Design review of a minibinder against a bacterial HTH arsR-type domain-containing protein

Target sequence: MQDPLSLTFAALADPTRRAMLAQLSKGEANVSDLAKPFLKEMSLPAVTKHLKVLEKAGLITKSKEAQWRPCKLNGDGLKDVADWMEQYRVFWEESLDRLDAYLKTVTVKEKPKGKKHGRKK

Starting binder sequence: SKERLKNLAKRLSKLIQAGKATEELRYEYLYLVIQLARYDPELAFEFLVAYDIDFKEAKKEFEEIINQ

Modelled complex:
């Protein structure tokens, strides 16, 4: 069995599958509605194959709350990867602190605002 | 915490979209987004798919960290 990093990132490596996930982030959908934006470029069986890869990786699931079982994001789908990475938290926390410090230096150098005193046209 | 992760991810996403981030920061962004999923999975998915990440290269980079 592949580790969670390999399994999840292989499923995410395809831009079409990422676009399907982006669509599902807006809400659950049955396969035919989810497929509509992709049908001008691929067949419905090809869409279904992509969805099966996402389901096998645990990134989507079929809703058990509805009889037609629409596809939805699996809220726990990234948990296995996150838990796996947590084992190495010490190495990542220093990187996060450096990132936070770096972003503060970039923010100080950005032009703050175009605040104008009360003029309208 | 959730608020720290969320704020860092938003800031870094803007830098990446503007082309001002190094490749290393893109992998830090990915780490942040994955950790955010513990608290807000829908927002984490939004950030995860916001731009074209090279997940094959990201996997390699994360594996190198583990092997140190």
């Amino acid at each position: 069995m592949q580790d969670p990093l390999s399994l999840t990132f292989a499923a995410l490596a395809d831009p079409t599958r990422r676009a399907m996930l982006a669509q599902l982030s807006k809400g659950e959908a049955n396969v035919s509605d989810l497929a509509k934006p992709f049908l001008k470029e691929m067949s419905l069986p090809a869409v279904t194959k992509h969805l099966k890869v996402l389901e096998k990786a645990g990134l989507i699931t079929k809703s058990k709350e509805a009889q037609w079982r629409p596809c939805k994001l699996n809220g726990d789908g990234l948990k296995d990867v996150a838990d796996w990475m947590e084992q190495y938290r010490v190495f990542w926390e220093e990187s996060l602190d450096r990132l936070d410090a770096y972003l503060k230096t970039v923010t100080v150098k950005e032009k703050p605002k175009g605040k104008k005193h009360g003029r309208k046209k | 915490s959730k608020e720290r992760l969320k704020n860092l991810a938003k800031r870094l996403s803007k830098l990446i979209q503007a082309g001002k981030a190094t490749e290393e920061l893109r992998y830090e962004y990915l780490y942040l987004v994955i950790q955010l999923a513990r608290y807000d999975p829908e927002l984490a998915f939004e950030f995860l798919v916001a731009y074209d990440i090279d997940f094959k290269e990201a996997k390699k980079e994360f594996e190198e960290i583990i092997n140190q």

All structures and binding effects described here are computed predictions, not measurements.

1. The first variant makes L32I and I65V in the starting binder, the initial working design. L32 rests against target L96 and L99, and I65 against target F91 and W92. Predicted affinity is essentially unchanged, and neither substitution is kept. I32 retains only target L96 and V65 only target W92, so the lost contacts appear dispensable.

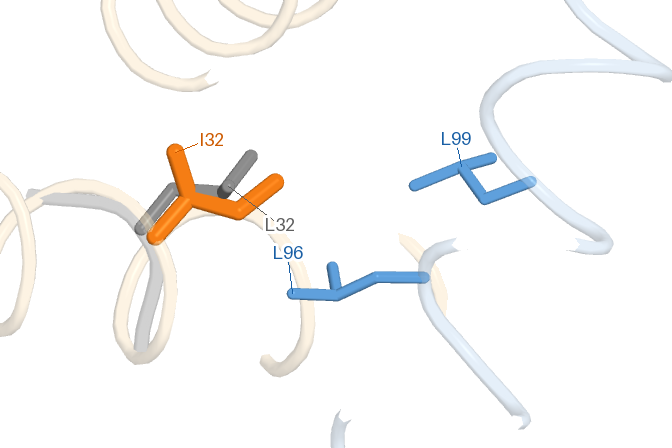
L32I beside target L96 and L99, with the old side chain gray, the new one orange and target residues blue. Here and below, any dashes link polar atoms that lie close in one sampled model; only those that persist from model to model count as bonds in the text.

2. D52L and I65L alter a binder loop and helix 4. D52 forms a salt bridge with target R18, while I65 meets target F91 and W92. The variant is a far poorer predicted binder and is dropped. It cannot be placed reliably on the target. Losing the charge pair is a plausible cause, but reshaping residue 65 may also contribute.

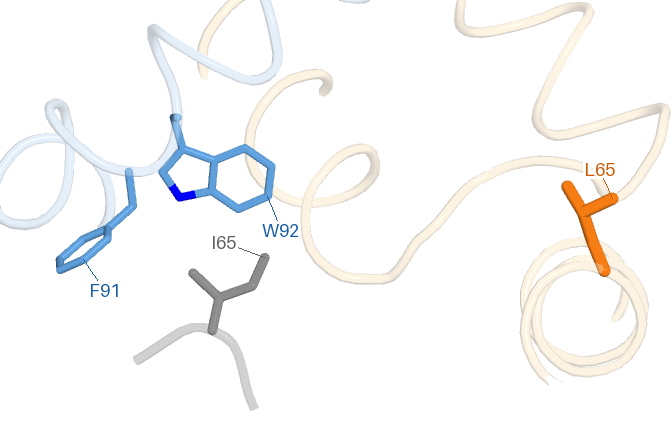
I65L near target F91 and W92, with the variant overlaid on the earlier design's pose.

3. R38K and L48T are tried together. R38, in helix 2, hydrogen-bonds to the backbone of target A82 and pairs with target D83; L48, in helix 3, contacts target L12 and L78. The pair is expected to reduce affinity and is set aside. The modelled binding arrangement is uncertain, leaving it unclear whether lysine's more limited hydrogen bonding or threonine's smaller surface matters.

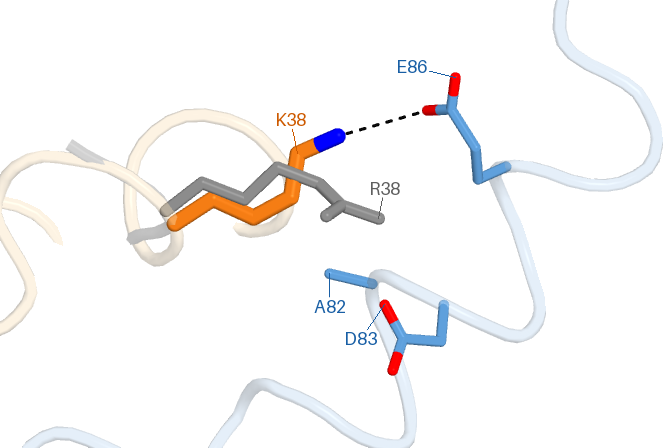
R38K near target A82, D83 and E86.

4. L25M and E28Q both lie in helix 2. L25 only grazes target L99 and Y102, and E28 hydrogen-bonds to target S95. Predicted affinity increases, and this becomes the working design. M25 settles against target L99 and Y102, while Q28 bonds to both the side chain and backbone of target S95 and reaches target L99. Methionine's reach and the amide's ability to donate hydrogen bonds could each help.

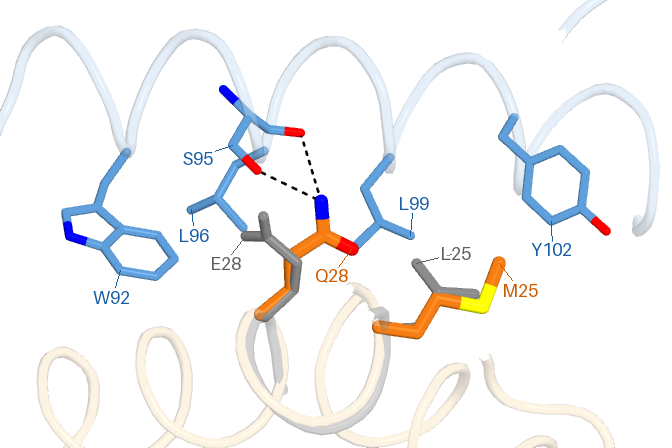
E28Q and L25M with target W92, S95, L96, L99 and Y102.

5. R11K changes a helix 1 residue lying against target L103. The variant is predicted to bind about equally well and is not adopted. Lysine keeps the contact, probably because both side chains offer a long aliphatic stem.

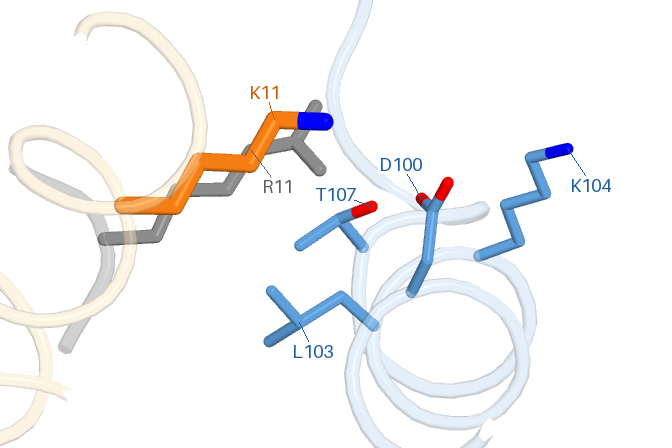
R11K near target D100, L103, K104 and T107.

6. F55L is combined with E63K. Loop residue F55 touches target F9, L12, A13 and R18, whereas E63 in helix 4 has no consistent partner. Predicted affinity holds level, and the working design stands. L55 keeps only target L12, and K63 meets target W84. Either a smaller hydrophobic residue suffices at 55 or the new contact offsets the loss.

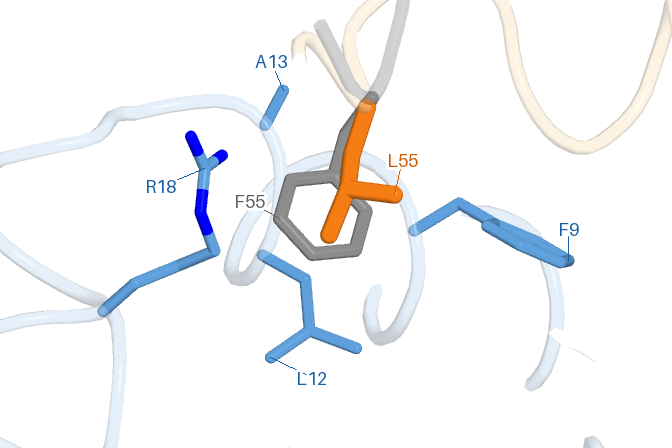
F55L with target F9, L12, A13 and R18.

7. P41A and L48N modify helix 3, where P41 sits against target G75 and L48 against target L12 and L78. Little change in affinity is expected, and neither is retained. A41 still meets target G75, but N48 leaves the interface, suggesting that the leucine's contacts are not essential.

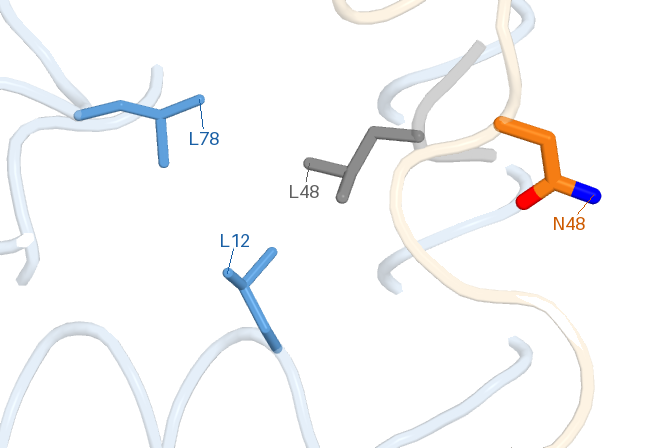
L48N near target L12 and L78.

8. L32Q puts a polar side chain where leucine contacts target L96. The variant is a comparable predicted binder and is not carried forward. Q32 only brushes target L96. Binder Y31 gains a hydrogen bond to target E86, while binder R4 loses its salt bridge to target D97. As with isoleucine, position 32 seems tolerant.

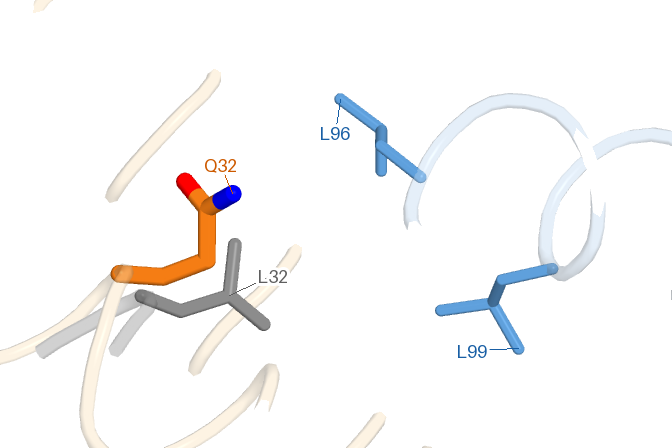
L32Q near target L96 and L99.

9. L48Y and F62T add one aromatic ring and remove another. L48 contacts target L12 and L78; F62, in helix 4, contacts target F9, M85 and W92. Predicted affinity decreases, so both are discarded. Y48 now touches target L12 and R18, and T62 touches target W84 and W92. Threonine probably covers this hydrophobic surface less well, though the tyrosine's bulk could also be responsible.

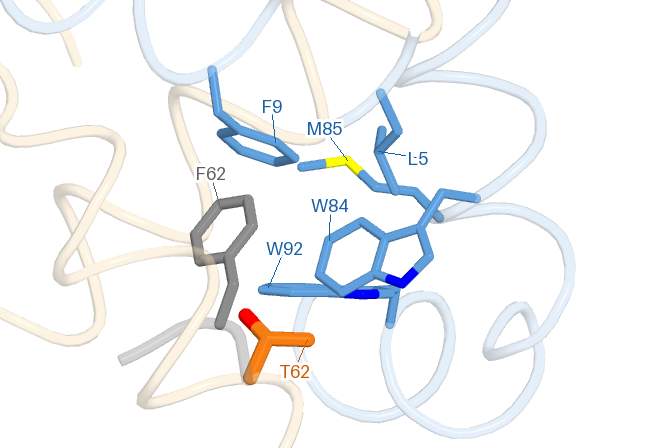
F62T with target L5, F9, W84, M85 and W92.

10. I53A shortens a loop residue that just skims target R18. Predicted binding stays much the same, and the substitution is left out. A53 has no lasting contact, and the backbone of binder Y51 gains a hydrogen bond to target R18. The isoleucine apparently contributes little.

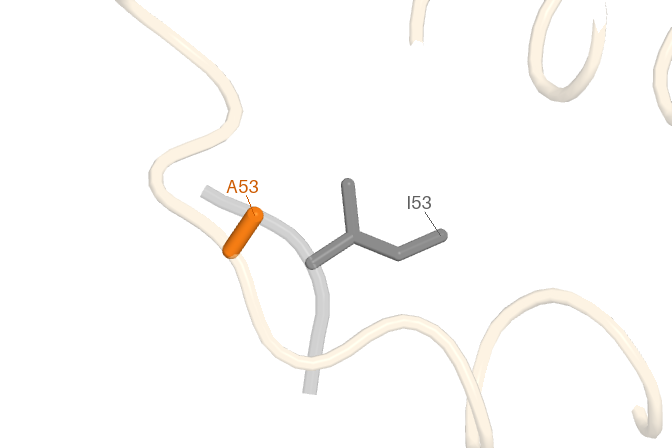
I53A, with no target residue near enough to be shown.

11. I66F enlarges a helix 4 residue that contacts target Y88. Affinity is expected to remain similar, and isoleucine stays. F66 touches target W84 and Y88 and bonds to the latter through its backbone, while binder K59 loses target L5. This aromatic patch seems to accommodate a larger hydrophobic group without rewarding it.

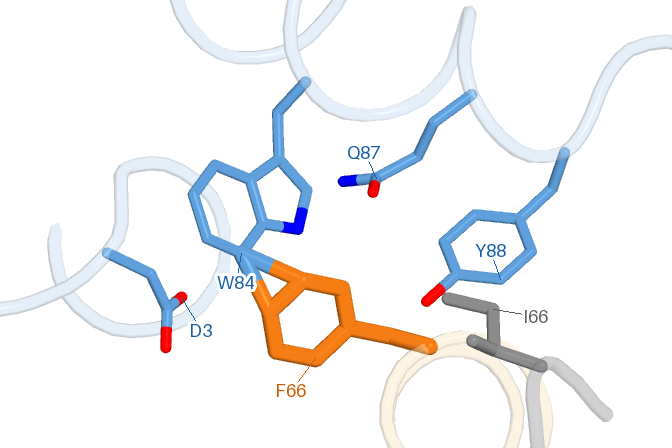
I66F near target D3, W84, Q87 and Y88.

12. Q28K replaces the glutamine that bonds to the side chain and backbone of target S95 and touches target L99. Predicted affinity hardly moves, so Q28 remains. Lysine keeps one hydrogen bond to target S95 and the contact with target L99, implying that the backbone bond is optional.

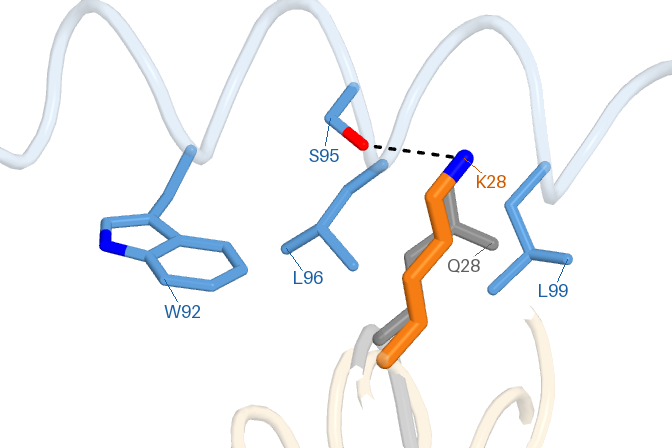
Q28K with target W92, S95, L96 and L99.

13. V49T and Y51A fall in helix 3 and the following loop. V49 lies against target R18, L21 and A22, while Y51 has no regular partner. The variant is a much better predicted binder and becomes the working design. Both new residues touch the target only lightly, around its R18. Elsewhere, binder Y27 gains target W92, L30 gains target M85, and Y31 bonds to target E93, although binder R38 loses its salt bridge to target D83. The binder may be reseating more favorably, but local contacts do not explain the gain or single out either substitution.

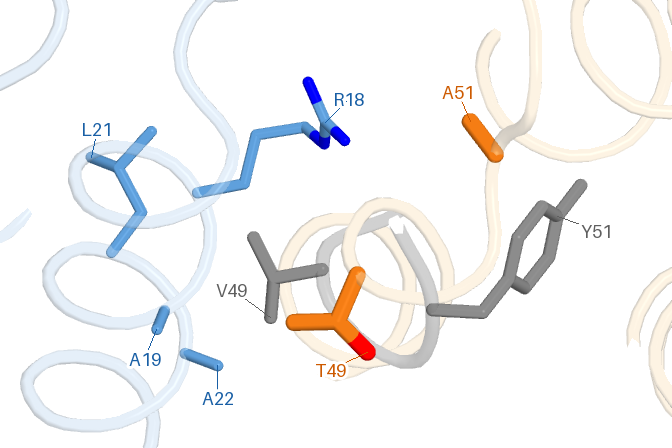
V49T and Y51A near target R18, A19, L21 and A22.

14. I66N introduces an amide where isoleucine now contacts target Y88, F91 and W92. Predicted affinity decreases sharply, and the variant is rejected. N66 retains only target Y88, and hydrogen bonds from binder Y31 to target E93 and binder E63 to target W84 disappear. Given that phenylalanine was tolerated, this aromatic cluster probably needs a nonpolar partner.

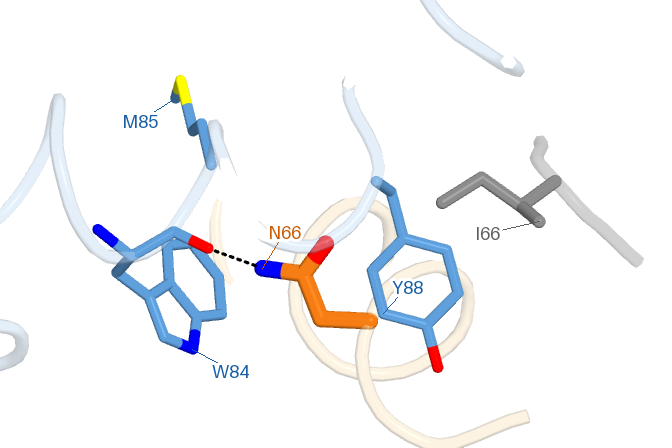
I66N near target W84, M85 and Y88, with the old binder overlaid on the new pose.

15. Q35M is paired with I66N. Q35, in helix 2, has only a glancing contact with target M85, and I66 meets target Y88, F91 and W92. This variant is predicted to bind far worse and is dropped. M35 reaches target A82, and N66 touches target W84 and Y88. Asparagine alone was enough for a large predicted loss, and methionine evidently does not rescue it.

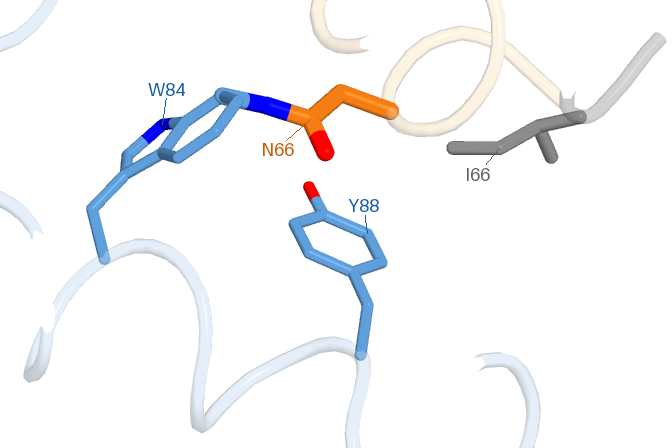
I66N near target W84 and Y88, with the old binder superposed on the new pose.

16. Q28F accompanies I66V. Q28 bonds to target S95 and touches target W92 and L99, while I66 sits against target Y88, F91 and W92. The combination is expected to reduce affinity and is not kept. F28 stays near the same residues but cannot hydrogen-bond through its side chain, and binder E24 also loses its bond to target S95. V66 keeps its partners, which points toward the lost bonds, although valine's smaller size cannot be excluded.

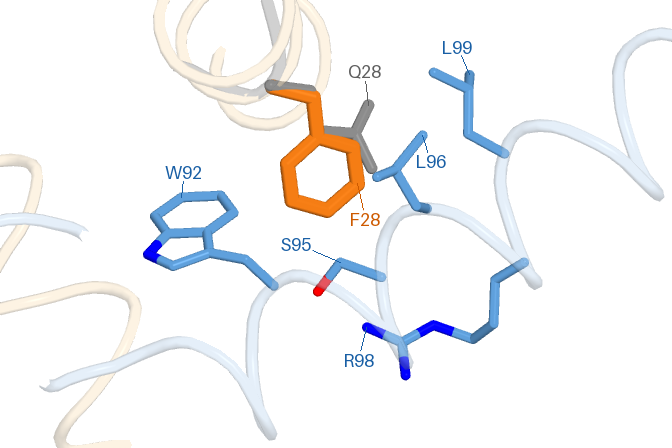
Q28F with target W92, S95, L96, R98 and L99.

17. L5Y changes a helix 1 leucine with no persistent target contact. The substitution is expected to enhance affinity and joins the working design. Y5 lies against target E93 and L96 and hydrogen-bonds to the glutamate. Tyrosine likely suits this mixed surface because its ring covers nonpolar atoms while its hydroxyl reaches the carboxylate.

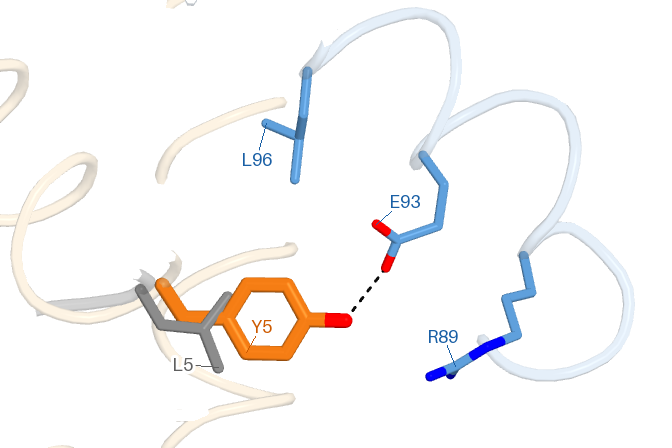
L5Y near target R89, E93 and L96.

18. F55Y adds a hydroxyl to the ring that contacts target F9, L12, A13 and R18. The result is a far poorer predicted binder, and F55 stays. Y55 keeps all these partners, so they do not explain the loss, though binder E42 and E46 disengage from target S25. Since leucine was tolerated in an earlier pair, the hydroxyl may be crowded or costly to bury.

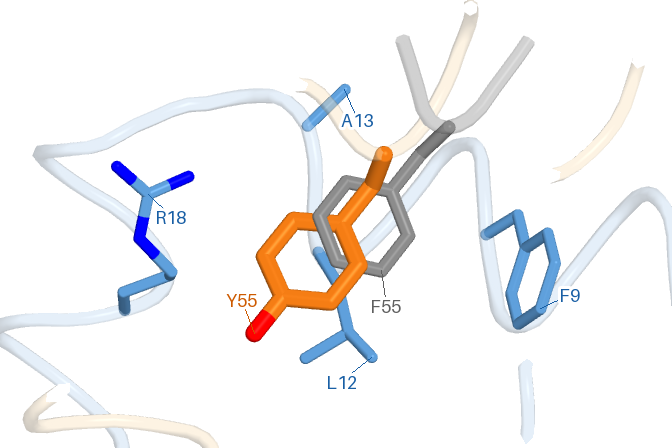
F55Y with target F9, L12, A13 and R18.

19. I34Y and A51D alter helix 2 and the loop. I34 nestles among target L78, V81, A82 and M85, and A51 lightly touches target R18. Predicted affinity decreases steeply, and neither is adopted. Y34 keeps those neighbors and adds target T8, while D51 forms no stable pairing with target R18. Contacts shift along helix 2, suggesting that the larger ring displaces it, but the aspartate may share the cost.

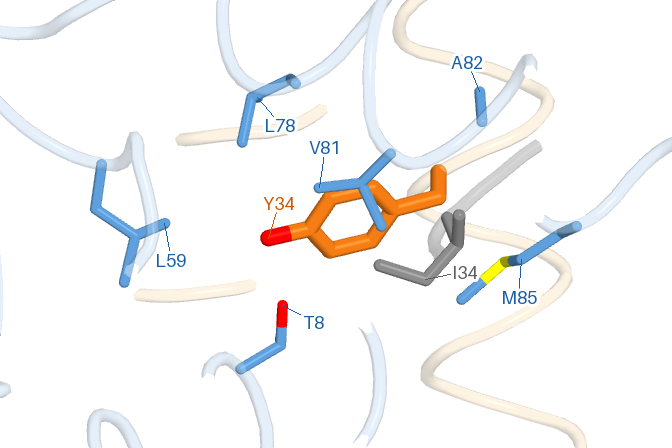
I34Y among target T8, L59, L78, V81, A82 and M85.

The best design overall is variant 17, which carries L5Y, L25M, E28Q, V49T and Y51A. It is predicted to bind far better than the starting sequence, with a confidently modelled interface.

Final binder sequence: SKERYKNLAKRLSKLIQAGKATEEMRYQYLYLVIQLARYDPELAFEFLTAADIDFKEAKKEFEEIINQ

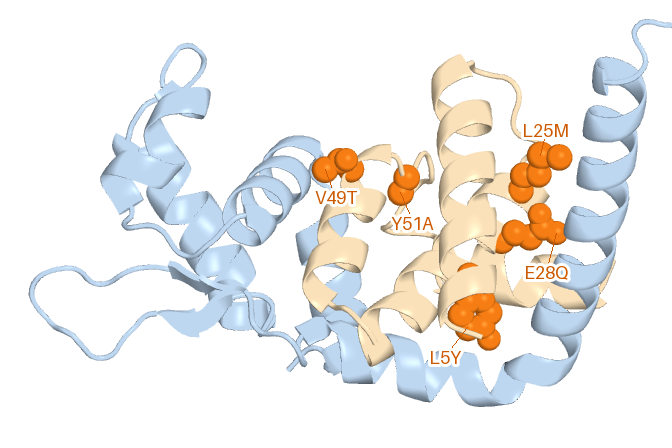
The final complex, with the target pale blue, the binder pale orange and side chains that differ from the start as orange spheres.

The predictions favor a binder that covers the target's hydrophobic surfaces and places hydrogen bonds along their borders. Binder F55 meets target F9 and L12, I34 sits among target L78, V81 and M85, and F62, I65 and I66 cover the aromatic stretch from target W84 to W92. Binder F45, never varied, contacts target L21, L59, L73 and L78. Positions 55 and 66 most clearly call for nonpolar side chains, since F55Y and I66N each cause a large predicted loss alone. Enlarging I34 or shrinking F62 also looks unfavorable, though each was tested only in a pair.

Along the target's last helix, the predictions favor tyrosine at binder position 5 for target E93 and L96, and methionine at 25 together with a long hydrogen-bonding residue at 28 for target S95, L99 and Y102. Near target R18, they favor the small T49 and A51 as a pair. Binder D52 and R38 are prudent to keep, because variants changing them lose predicted affinity, albeit alongside other substitutions. Binder positions 11, 32 and 53 tolerate the replacements tried and look the least demanding.